The binder covers a patch near the C-terminus of a bacterial histidine phosphatase family protein, where an exposed strand runs beside a short helix and its flanking loops. The starting design is a 70-residue minibinder that lays one of its own strands along the target's.

Target sequence: MNNLFLRHGEVQNLKNIQYGSLPGYFLSEKGVLQAKKIGKLIKKDYKIKKIISSPLLRARETALAVNESLGLDITYSQNLTEWPGVSNWHGLTIEEIKLTADYKSYNEKSITLIKTKEPLEKVYERVFKLFSNNTDTLFISHQDTIRAFTYFYLKDENFSINRPYHCELQLIKNQNILSMTV

Starting binder: MMRARVYTADGEVLATVIYNDAYAAEAKALARSYIEQLPPEEREGAYVRKKRRDDPDEGNEELVFTYPNN

This is the structural model for those sequences.
């Protein structure tokens, strides 16, 4: 019984802006190729029966590219959308974010001290509902949403260092993550 | 948290297992199962090494096993 998480492919982001949960960021050419390649790996190695994807454009495009090899039903769930994060970071560059007080807390395992509109526990809960009610499913989502799920599910000690790469595939089994990239 | 990497016989990384110390036996089994999904000619000599995930020193990696040995 295999549930898989996939972070969407690389997006076009020329200014290196934290796009967070913002819509409208589409896959780069590399992102499309990443998704097609990981789709072939999934076809070869796993018996996935359906895809559930975040509705954000970058995840939808990833789902379509992955599905070229798989030919499965795709449904969309708001429960897989990106964590809105620290809301005052949206639209800032990574360098600008590094100047904020909350960046140090985010980096030093003090994530529970940061006030957010959606607590990470709630992100975990919305993803866990999908995870626990589905089998043989590929979930396509985002960096911090996947990370929030794995952080709580595995009782991880450090939120800030577990960052899936674009099109990183994660098999969740028996409190372990098998991570694969292309 | 621990990190166990699955390598080809030639030293290229194929996959990574992230696990809590309490589930080390299950992590080892997962890594072995992954090697067993490879084409048969690629299995022998594939190996797994582990370290603490937050340890920056790659020299602290320890061998877990070399397939097919336990």
């Amino acid at each position: 019984m295999n549930n898989l998480f996939l972070r969407h492919g690389e997006v076009q982001n020329l200014k290196n802006i934290q796009y967070g949960s913002l819509p409208g960021y589409f896959l780069s050419e590399k992102g499309v190729l990443q998704a097609k390649k990981i789709g072939k790996l999934i076809k070869k190695d796993y018996k996935i029966k359906k895809i559930i994807s975040s509705p954000l454009l970058r995840a939808r495009e990833t789902a379509l590219a992955v599905n070229e090899s798989l030919g499965l039903d795709i449904t969309y769930s708001q429960n897989l959308t990106e964590w809105p994060g620290v809301s005052n970071w949206h639209g800032l560059t990574i360098e600008e974010i590094k100047l904020t007080a909350d960046y140090k807390s985010y980096n030093e395992k003090s994530i529970t001290l940061i006030k957010t509109k959606e607590p990470l526990e709630k992100v975990y809960e919305r993803v866990f509902k999908l995870f626990s009610n589905n089998t043989d499913t590929l979930f396509i989502s985002h960096q911090d949403t996947i990370r929030a799920f794995t952080y709580f599910y595995l009782k991880d000690e450090n939120f800030s260092i577990n960052r899936p790469y674009h099109c990183e595939l994660q098999l969740i089994k028996n409190q372990n993550i098998l991570s694969m990239t292309v | 948290m621990m990190r166990a990497r699955v390598y080809t016989a030639d030293g290229e990384v194929l996959a990574t297992v992230i696990y809590n110390d309490a589930y080390a036996a299950e992590a080892k089994a997962l890594a072995r199962s992954y090697i067993e999904q490879l084409p048969p000619e690629e299995r022998e000599g594939a190996y797994v090494r582990k370290k603490r995930r937050d340890d920056p020193d790659e020299g602290n990696e320890e061998l877990v096993f070399t397939y097919p040995n336990n």

All structures and binding effects here are inferred by computation, not observed.

## Mutant 1

Q: Binder Arg53, in a loop, forms a salt bridge with target Asp156 and rests on Ile161. What does Arg53→Glu do?

A: It ranks far lower than the starting design, with no reliable pose. The reversed charge probably repels Asp156.

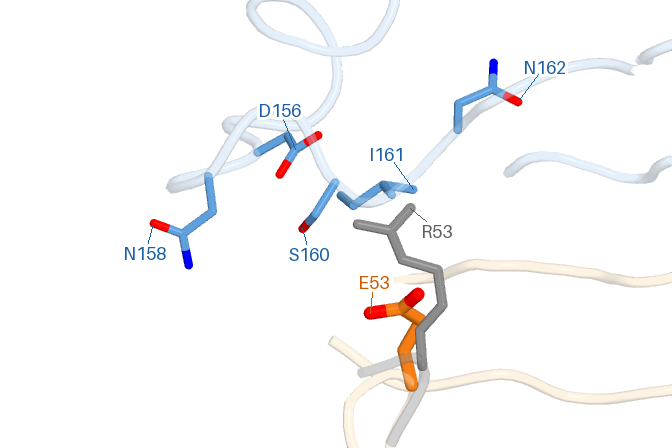
Arg53→Glu near target Asp156 and Ile161, with the old side chain gray, the new one orange and target residues blue. In every panel, a dashed line is a polar contact in that particular model; the text counts only contacts that most of the models share.

## Mutant 2

Q: Binder loop residue Asn20 only grazes target Gln175. How does Asn20→Val fare?

A: The calculation strongly disfavors it and finds no convincing placement. So light a contact explains little, though branched, nonpolar valine may suit the loop poorly.

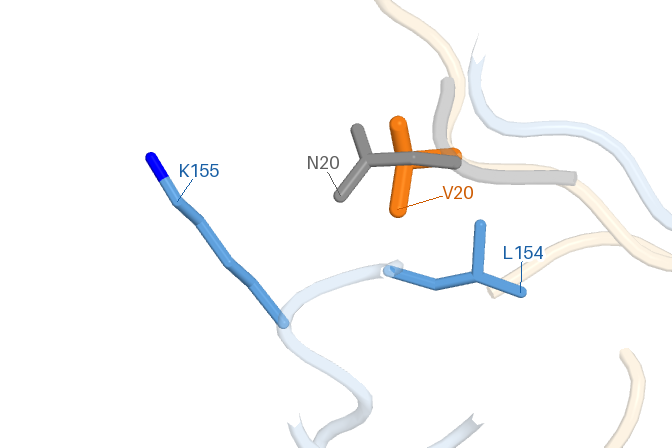
Asn20→Val, overlaid on the earlier pose, near target Leu154 and Lys155.

## Mutant 3

Q: Leu30, in the binder's first helix, packs against target Leu178. What follows from Leu30→Ile?

A: The edit is predicted to be very harmful, leaving the pose uncertain. Isoleucine is equally hydrophobic, but branching near the backbone may upset the helix or its packing.

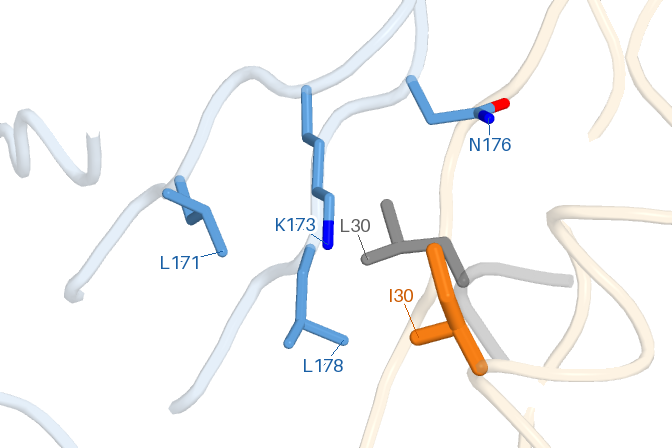
Leu30→Ile near target Lys173 and Leu178.

## Mutant 4

Q: Binder Ile18, on the second strand, pairs its backbone with target Ile177, while Arg53 contacts Asp156 and Ile161. What about Ile18→Val/Arg53→Lys?

A: This mutant ranks much lower and has no dependable pose. Keeping the positive charge is not enough here, though either shortened side chain could be responsible.

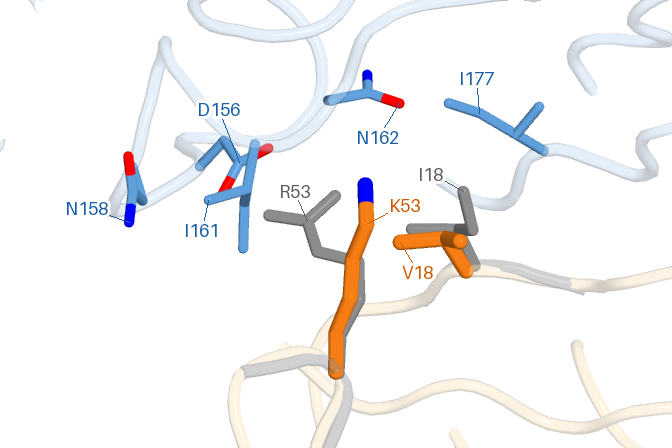
Ile18→Val/Arg53→Lys, overlaid on the earlier pose, near target Asp156, Ile161 and Ile177.

## Mutant 5

Q: Binder Leu30 touches target Leu178, and loop residue Asp54 brushes Ile161. What comes of Leu30→Ala/Asp54→Gly?

A: The pair is heavily disfavored, and no clear complex emerges. Alanine removes hydrophobic bulk and glycine may loosen the loop, but their effects cannot be separated.

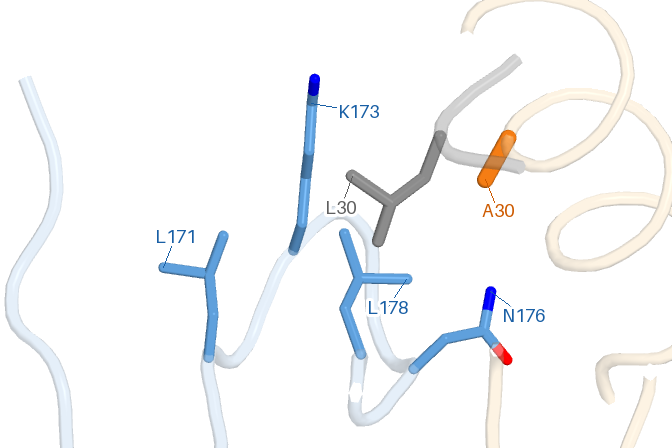
Leu30→Ala near target Leu171 and Leu178.

## Mutant 6

Q: Binder Tyr23, in a loop, lies against target Gln175. How does Tyr23→Arg compare?

A: It ranks far lower, without a trustworthy pose. A flexible, charged chain may be a poor substitute for the flat ring.

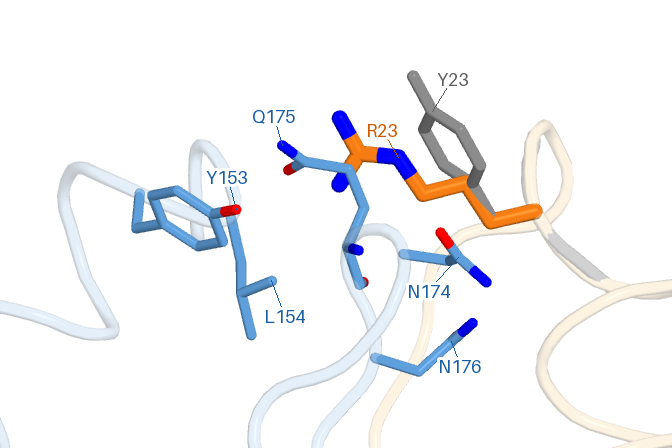
Tyr23→Arg, overlaid on the earlier pose, near target Gln175.

## Mutant 7

Q: Binder Tyr23 touches target Gln175, and Arg53 touches Asp156 and Ile161. What is the effect of Tyr23→Phe/Arg53→Leu?

A: The combination is predicted to be harmful. Phe23 still meets Gln175 and Leu53 still meets Ile161, so the missing salt bridge is a likely, though unisolated, cause.

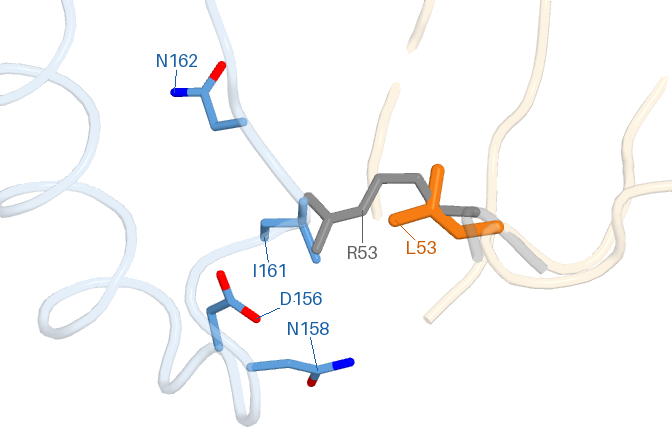
Arg53→Leu near target Asp156 and Ile161.

## Mutant 8

Q: The starting design remains the running best, with binder Arg53 on target Asp156 and Ile161. What does Arg53→Gln do?

A: The calculation disfavors it. Gln53 keeps the Ile161 contact and binder Val17 gains one with target Asn176, but the salt bridge is gone. In this pose, a neutral amide apparently cannot replace arginine.

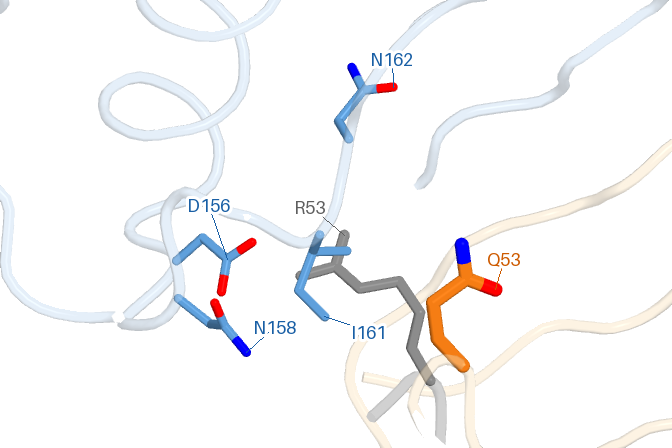
Arg53→Gln near target Asp156 and Ile161.

## Mutant 9

Q: Binder Asp54 makes only glancing contact with target Ile161. How does Asp54→Tyr fare?

A: It ranks higher and becomes the running best. Tyr54 packs against target Tyr165 and hydrogen-bonds to the backbone of Arg163, probably because it reaches farther than aspartate.

The pose shifts, bringing binder Met1 onto target Phe159 and Asn162, and binder Thr16 against Ser179. These gains seem to outweigh the loss of Arg53's salt bridge and of helix contacts with target Leu178 and Met180.

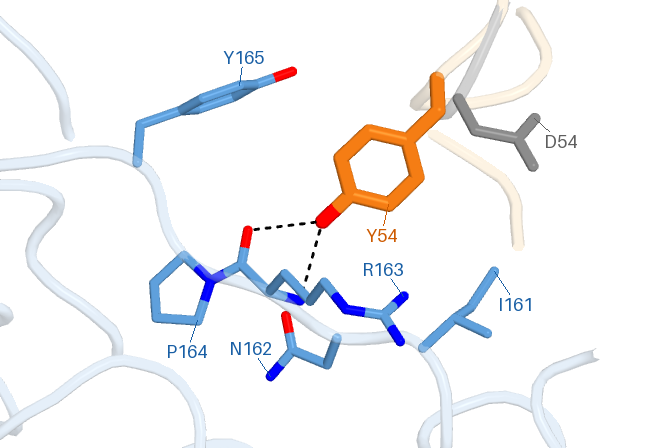
Asp54→Tyr near target Arg163 and Tyr165, with the old binder overlaid on the new pose.

## Mutant 10

Q: Binder Ile18 pairs with target Ile177 and packs on it and Ser179, while Arg52, on the third strand, has no lasting target contact. What about Ile18→Leu/Arg52→Pro?

A: The pair is predicted to be helpful and is carried forward. Leu18 keeps the same contacts, Pro52 makes none, and binder Arg53 takes over from Tyr54 against target Tyr165. Proline may stiffen the adjoining loop, but the contacts do not settle which edit helps.

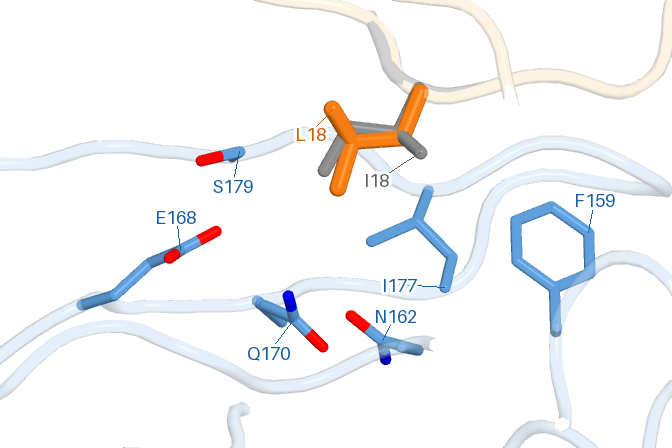
Ile18→Leu near target Ile177 and Ser179.

## Mutant 11

Q: Ser33, in the binder's first helix, has no steady partner on the target. What follows from Ser33→Glu?

A: The mutant ranks far below the running best. Glu33 forms a salt bridge with target Lys173, but the pose shifts and binder Met1 loses Asn158, Phe159 and Asn162. The new charge pair seems to cost better contacts elsewhere.

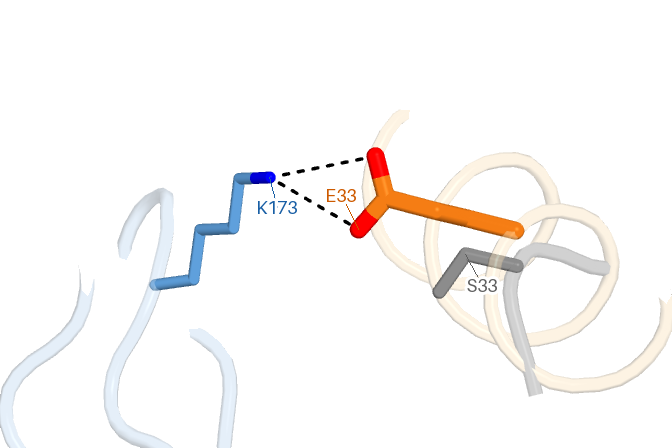
Ser33→Glu near target Lys173, with the old binder overlaid on the new pose.

## Mutant 12

Q: Binder Tyr19, on the second strand, makes a backbone hydrogen bond to target Asn158, and Tyr23 rests on Gln175. How does Tyr19→Phe/Tyr23→Leu compare?

A: The calculation strongly disfavors it and cannot place the binder with confidence. Phenylalanine keeps the backbone groups, so losing the ring at 23 is plausibly the cause, though Tyr19's hydroxyl may also matter.

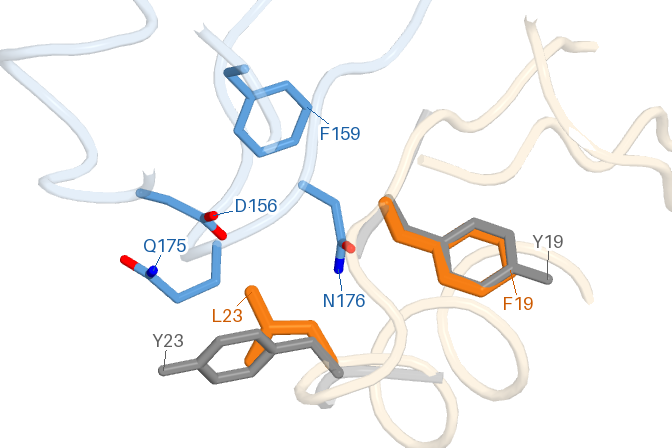
Tyr19→Phe/Tyr23→Leu, overlaid on the earlier pose, near target Phe159 and Gln175.

## Mutant 13

Q: Binder Asn20 now hydrogen-bonds to target Asp156 and packs against it and Asn158, while helix residue Gln37 has no steady contact. What comes of Asn20→Arg/Gln37→Lys?

A: This mutant is favored and becomes the running best. Arg20 forms a salt bridge with Asp156 and hydrogen-bonds to Gln175 and the backbone of Leu154, although the binder's backbone bonds to Asn158 lapse. Lys37 stays clear of the target, so Arg20 is the likelier contributor.

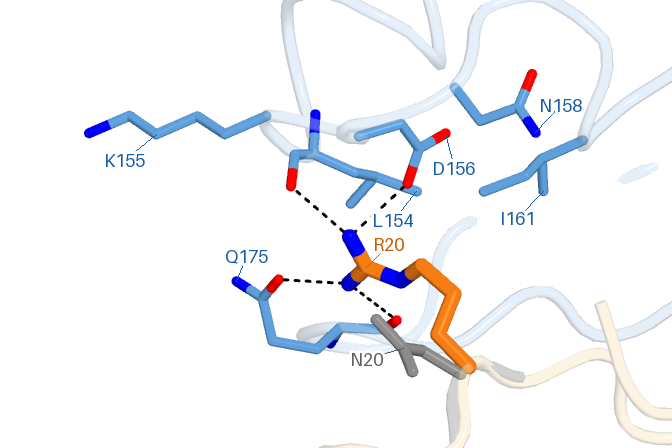
Asn20→Arg near target Leu154, Asp156 and Gln175.

## Mutant 14

Q: Binder Arg20 engages target Leu154, Asp156 and Gln175, while Arg53 now packs on Tyr165 and forms a salt bridge with Glu168. What does Arg20→Asn/Arg53→Leu do?

A: It is predicted to be very harmful. Asn20 holds no steady contact, Leu53 lies on Ile161, and the pose shifts, taking binder Met1 off Ile161 and Asn162. Removing both salt bridges probably unsettles the arrangement.

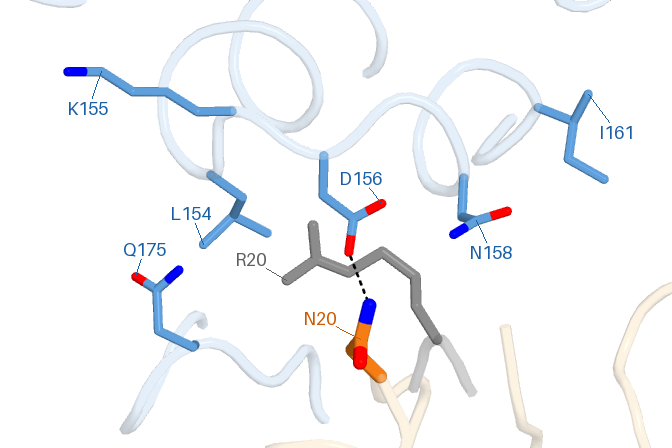
Arg20→Asn near target Asp156 and Gln175.

## Mutant 15

Q: Binder Arg20 pairs with target Asp156, and both it and Tyr23 touch Gln175. How does Arg20→Asp/Tyr23→Leu fare?

A: It ranks much lower, with no credible pose. Asp20 may repel Asp156, and the ring at 23 is lost again; either could account for the result.

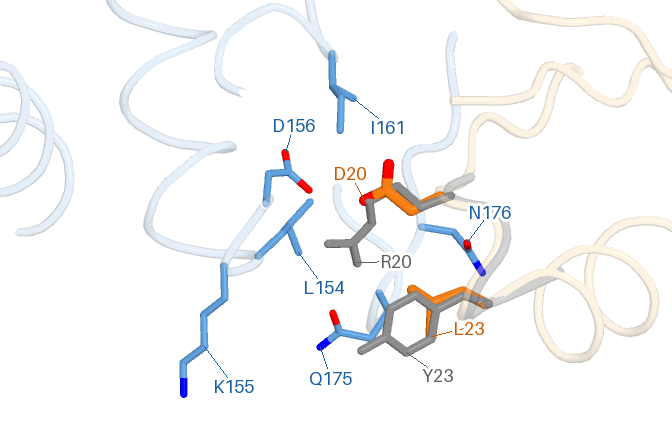
Arg20→Asp/Tyr23→Leu, overlaid on the earlier pose, near target Asp156 and Gln175.

## Mutant 16

Q: Binder Arg53 contacts target Tyr165 and Glu168, while Tyr54 hydrogen-bonds to the backbones of Ile161 and Arg163 and packs on Arg163 and Tyr165. What about Arg53→Leu/Tyr54→Asp?

A: The calculation disfavors the pair. Leu53 only skims Ile161, and Asp54 has no stable partner. The pose shifts and the binder helix regains target Leu178 and Met180, which apparently fails to make up for the loop's lost contacts.

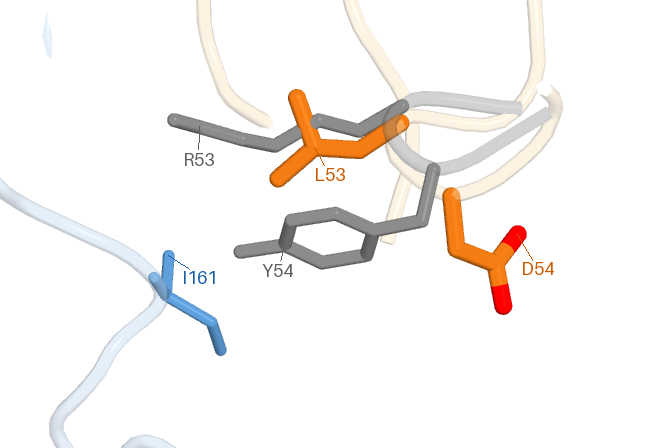
Arg53→Leu/Tyr54→Asp near target Ile161, with the old binder overlaid on the new pose.

## Mutant 17

Q: Binder Arg20 reaches target Leu154, Asp156 and Gln175, and helix residue Tyr34 sits on Leu178. What follows from Arg20→Ser/Tyr34→Leu?

A: The mutant ranks higher, and both edits are kept. Ser20 hydrogen-bonds to Asp156 and touches Asn158, Leu34 keeps the Leu178 contact, and binder Met1 regains Phe159. A small hydrogen-bond donor appears sufficient at 20, though neither edit can be credited alone.

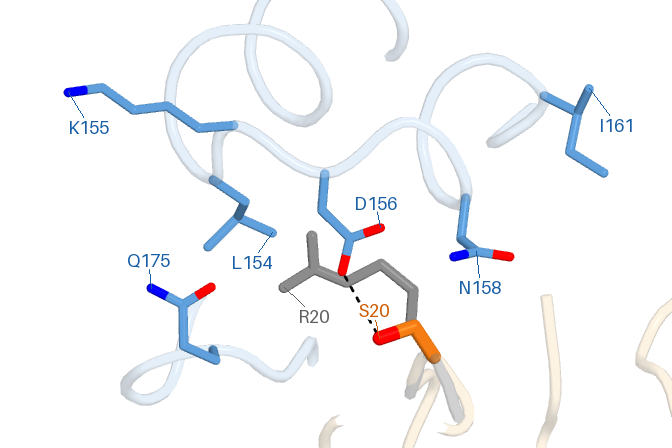
Arg20→Ser near target Asp156 and Asn158.

## Mutant 18

Q: Met1, at the binder's N-terminus, nestles against target Phe159, Ile161 and Asn162. How does Met1→Asn compare?

A: The edit is predicted to be very harmful. Asn1 merely brushes Asn158, and binder Arg53 trades Tyr165 for a hydrogen bond to Asn162. A short, polar side chain probably cannot cover this largely hydrophobic patch.

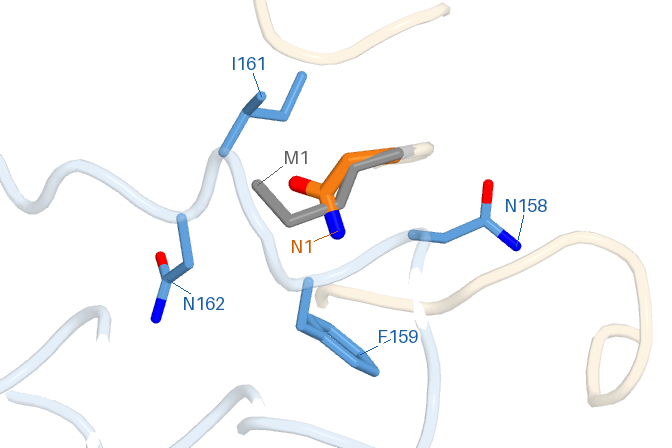
Met1→Asn near target Phe159, Ile161 and Asn162.

## What the target wants

The overall best is mutant 17, which ranks far above the start and has a confidently predicted interface. It carries Ile18→Leu/Asn20→Ser/Tyr34→Leu/Gln37→Lys/Arg52→Pro/Asp54→Tyr.

Final binder: MMRARVYTADGEVLATVLYSDAYAAEAKALARSLIEKLPPEEREGAYVRKKPRYDPDEGNEELVFTYPNN

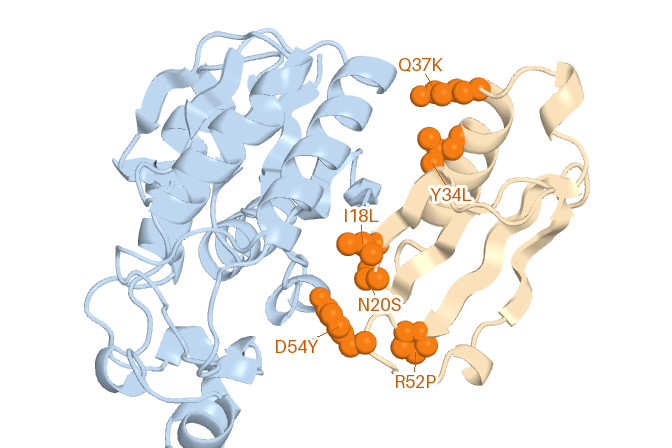
The final complex, with the target pale blue, the binder pale orange and side chains that differ from the start as orange spheres.

The predictions favor a binder strand whose backbone pairs with target Ser179 and Ile177, through positions 16 and 18. Around it, they favor a long hydrophobic residue at 1 against target Phe159 and Ile161, arginine at 53 by Tyr165 and Glu168, and tyrosine at 54 reaching the backbone of Arg163. Binder position 20 does best with serine or arginine donating a hydrogen bond to target Asp156. The favored design also has an aromatic ring at 23 against target Gln175, and leucines at 30 and 34 against Lys173 and Leu178.

The calculations argue against asparagine at binder position 1, valine at 20, isoleucine at 30 and every tested replacement of Arg53. They also disfavor acidic residues facing target Asp156, and a salt bridge to Lys173 that comes at the expense of Met1's contacts.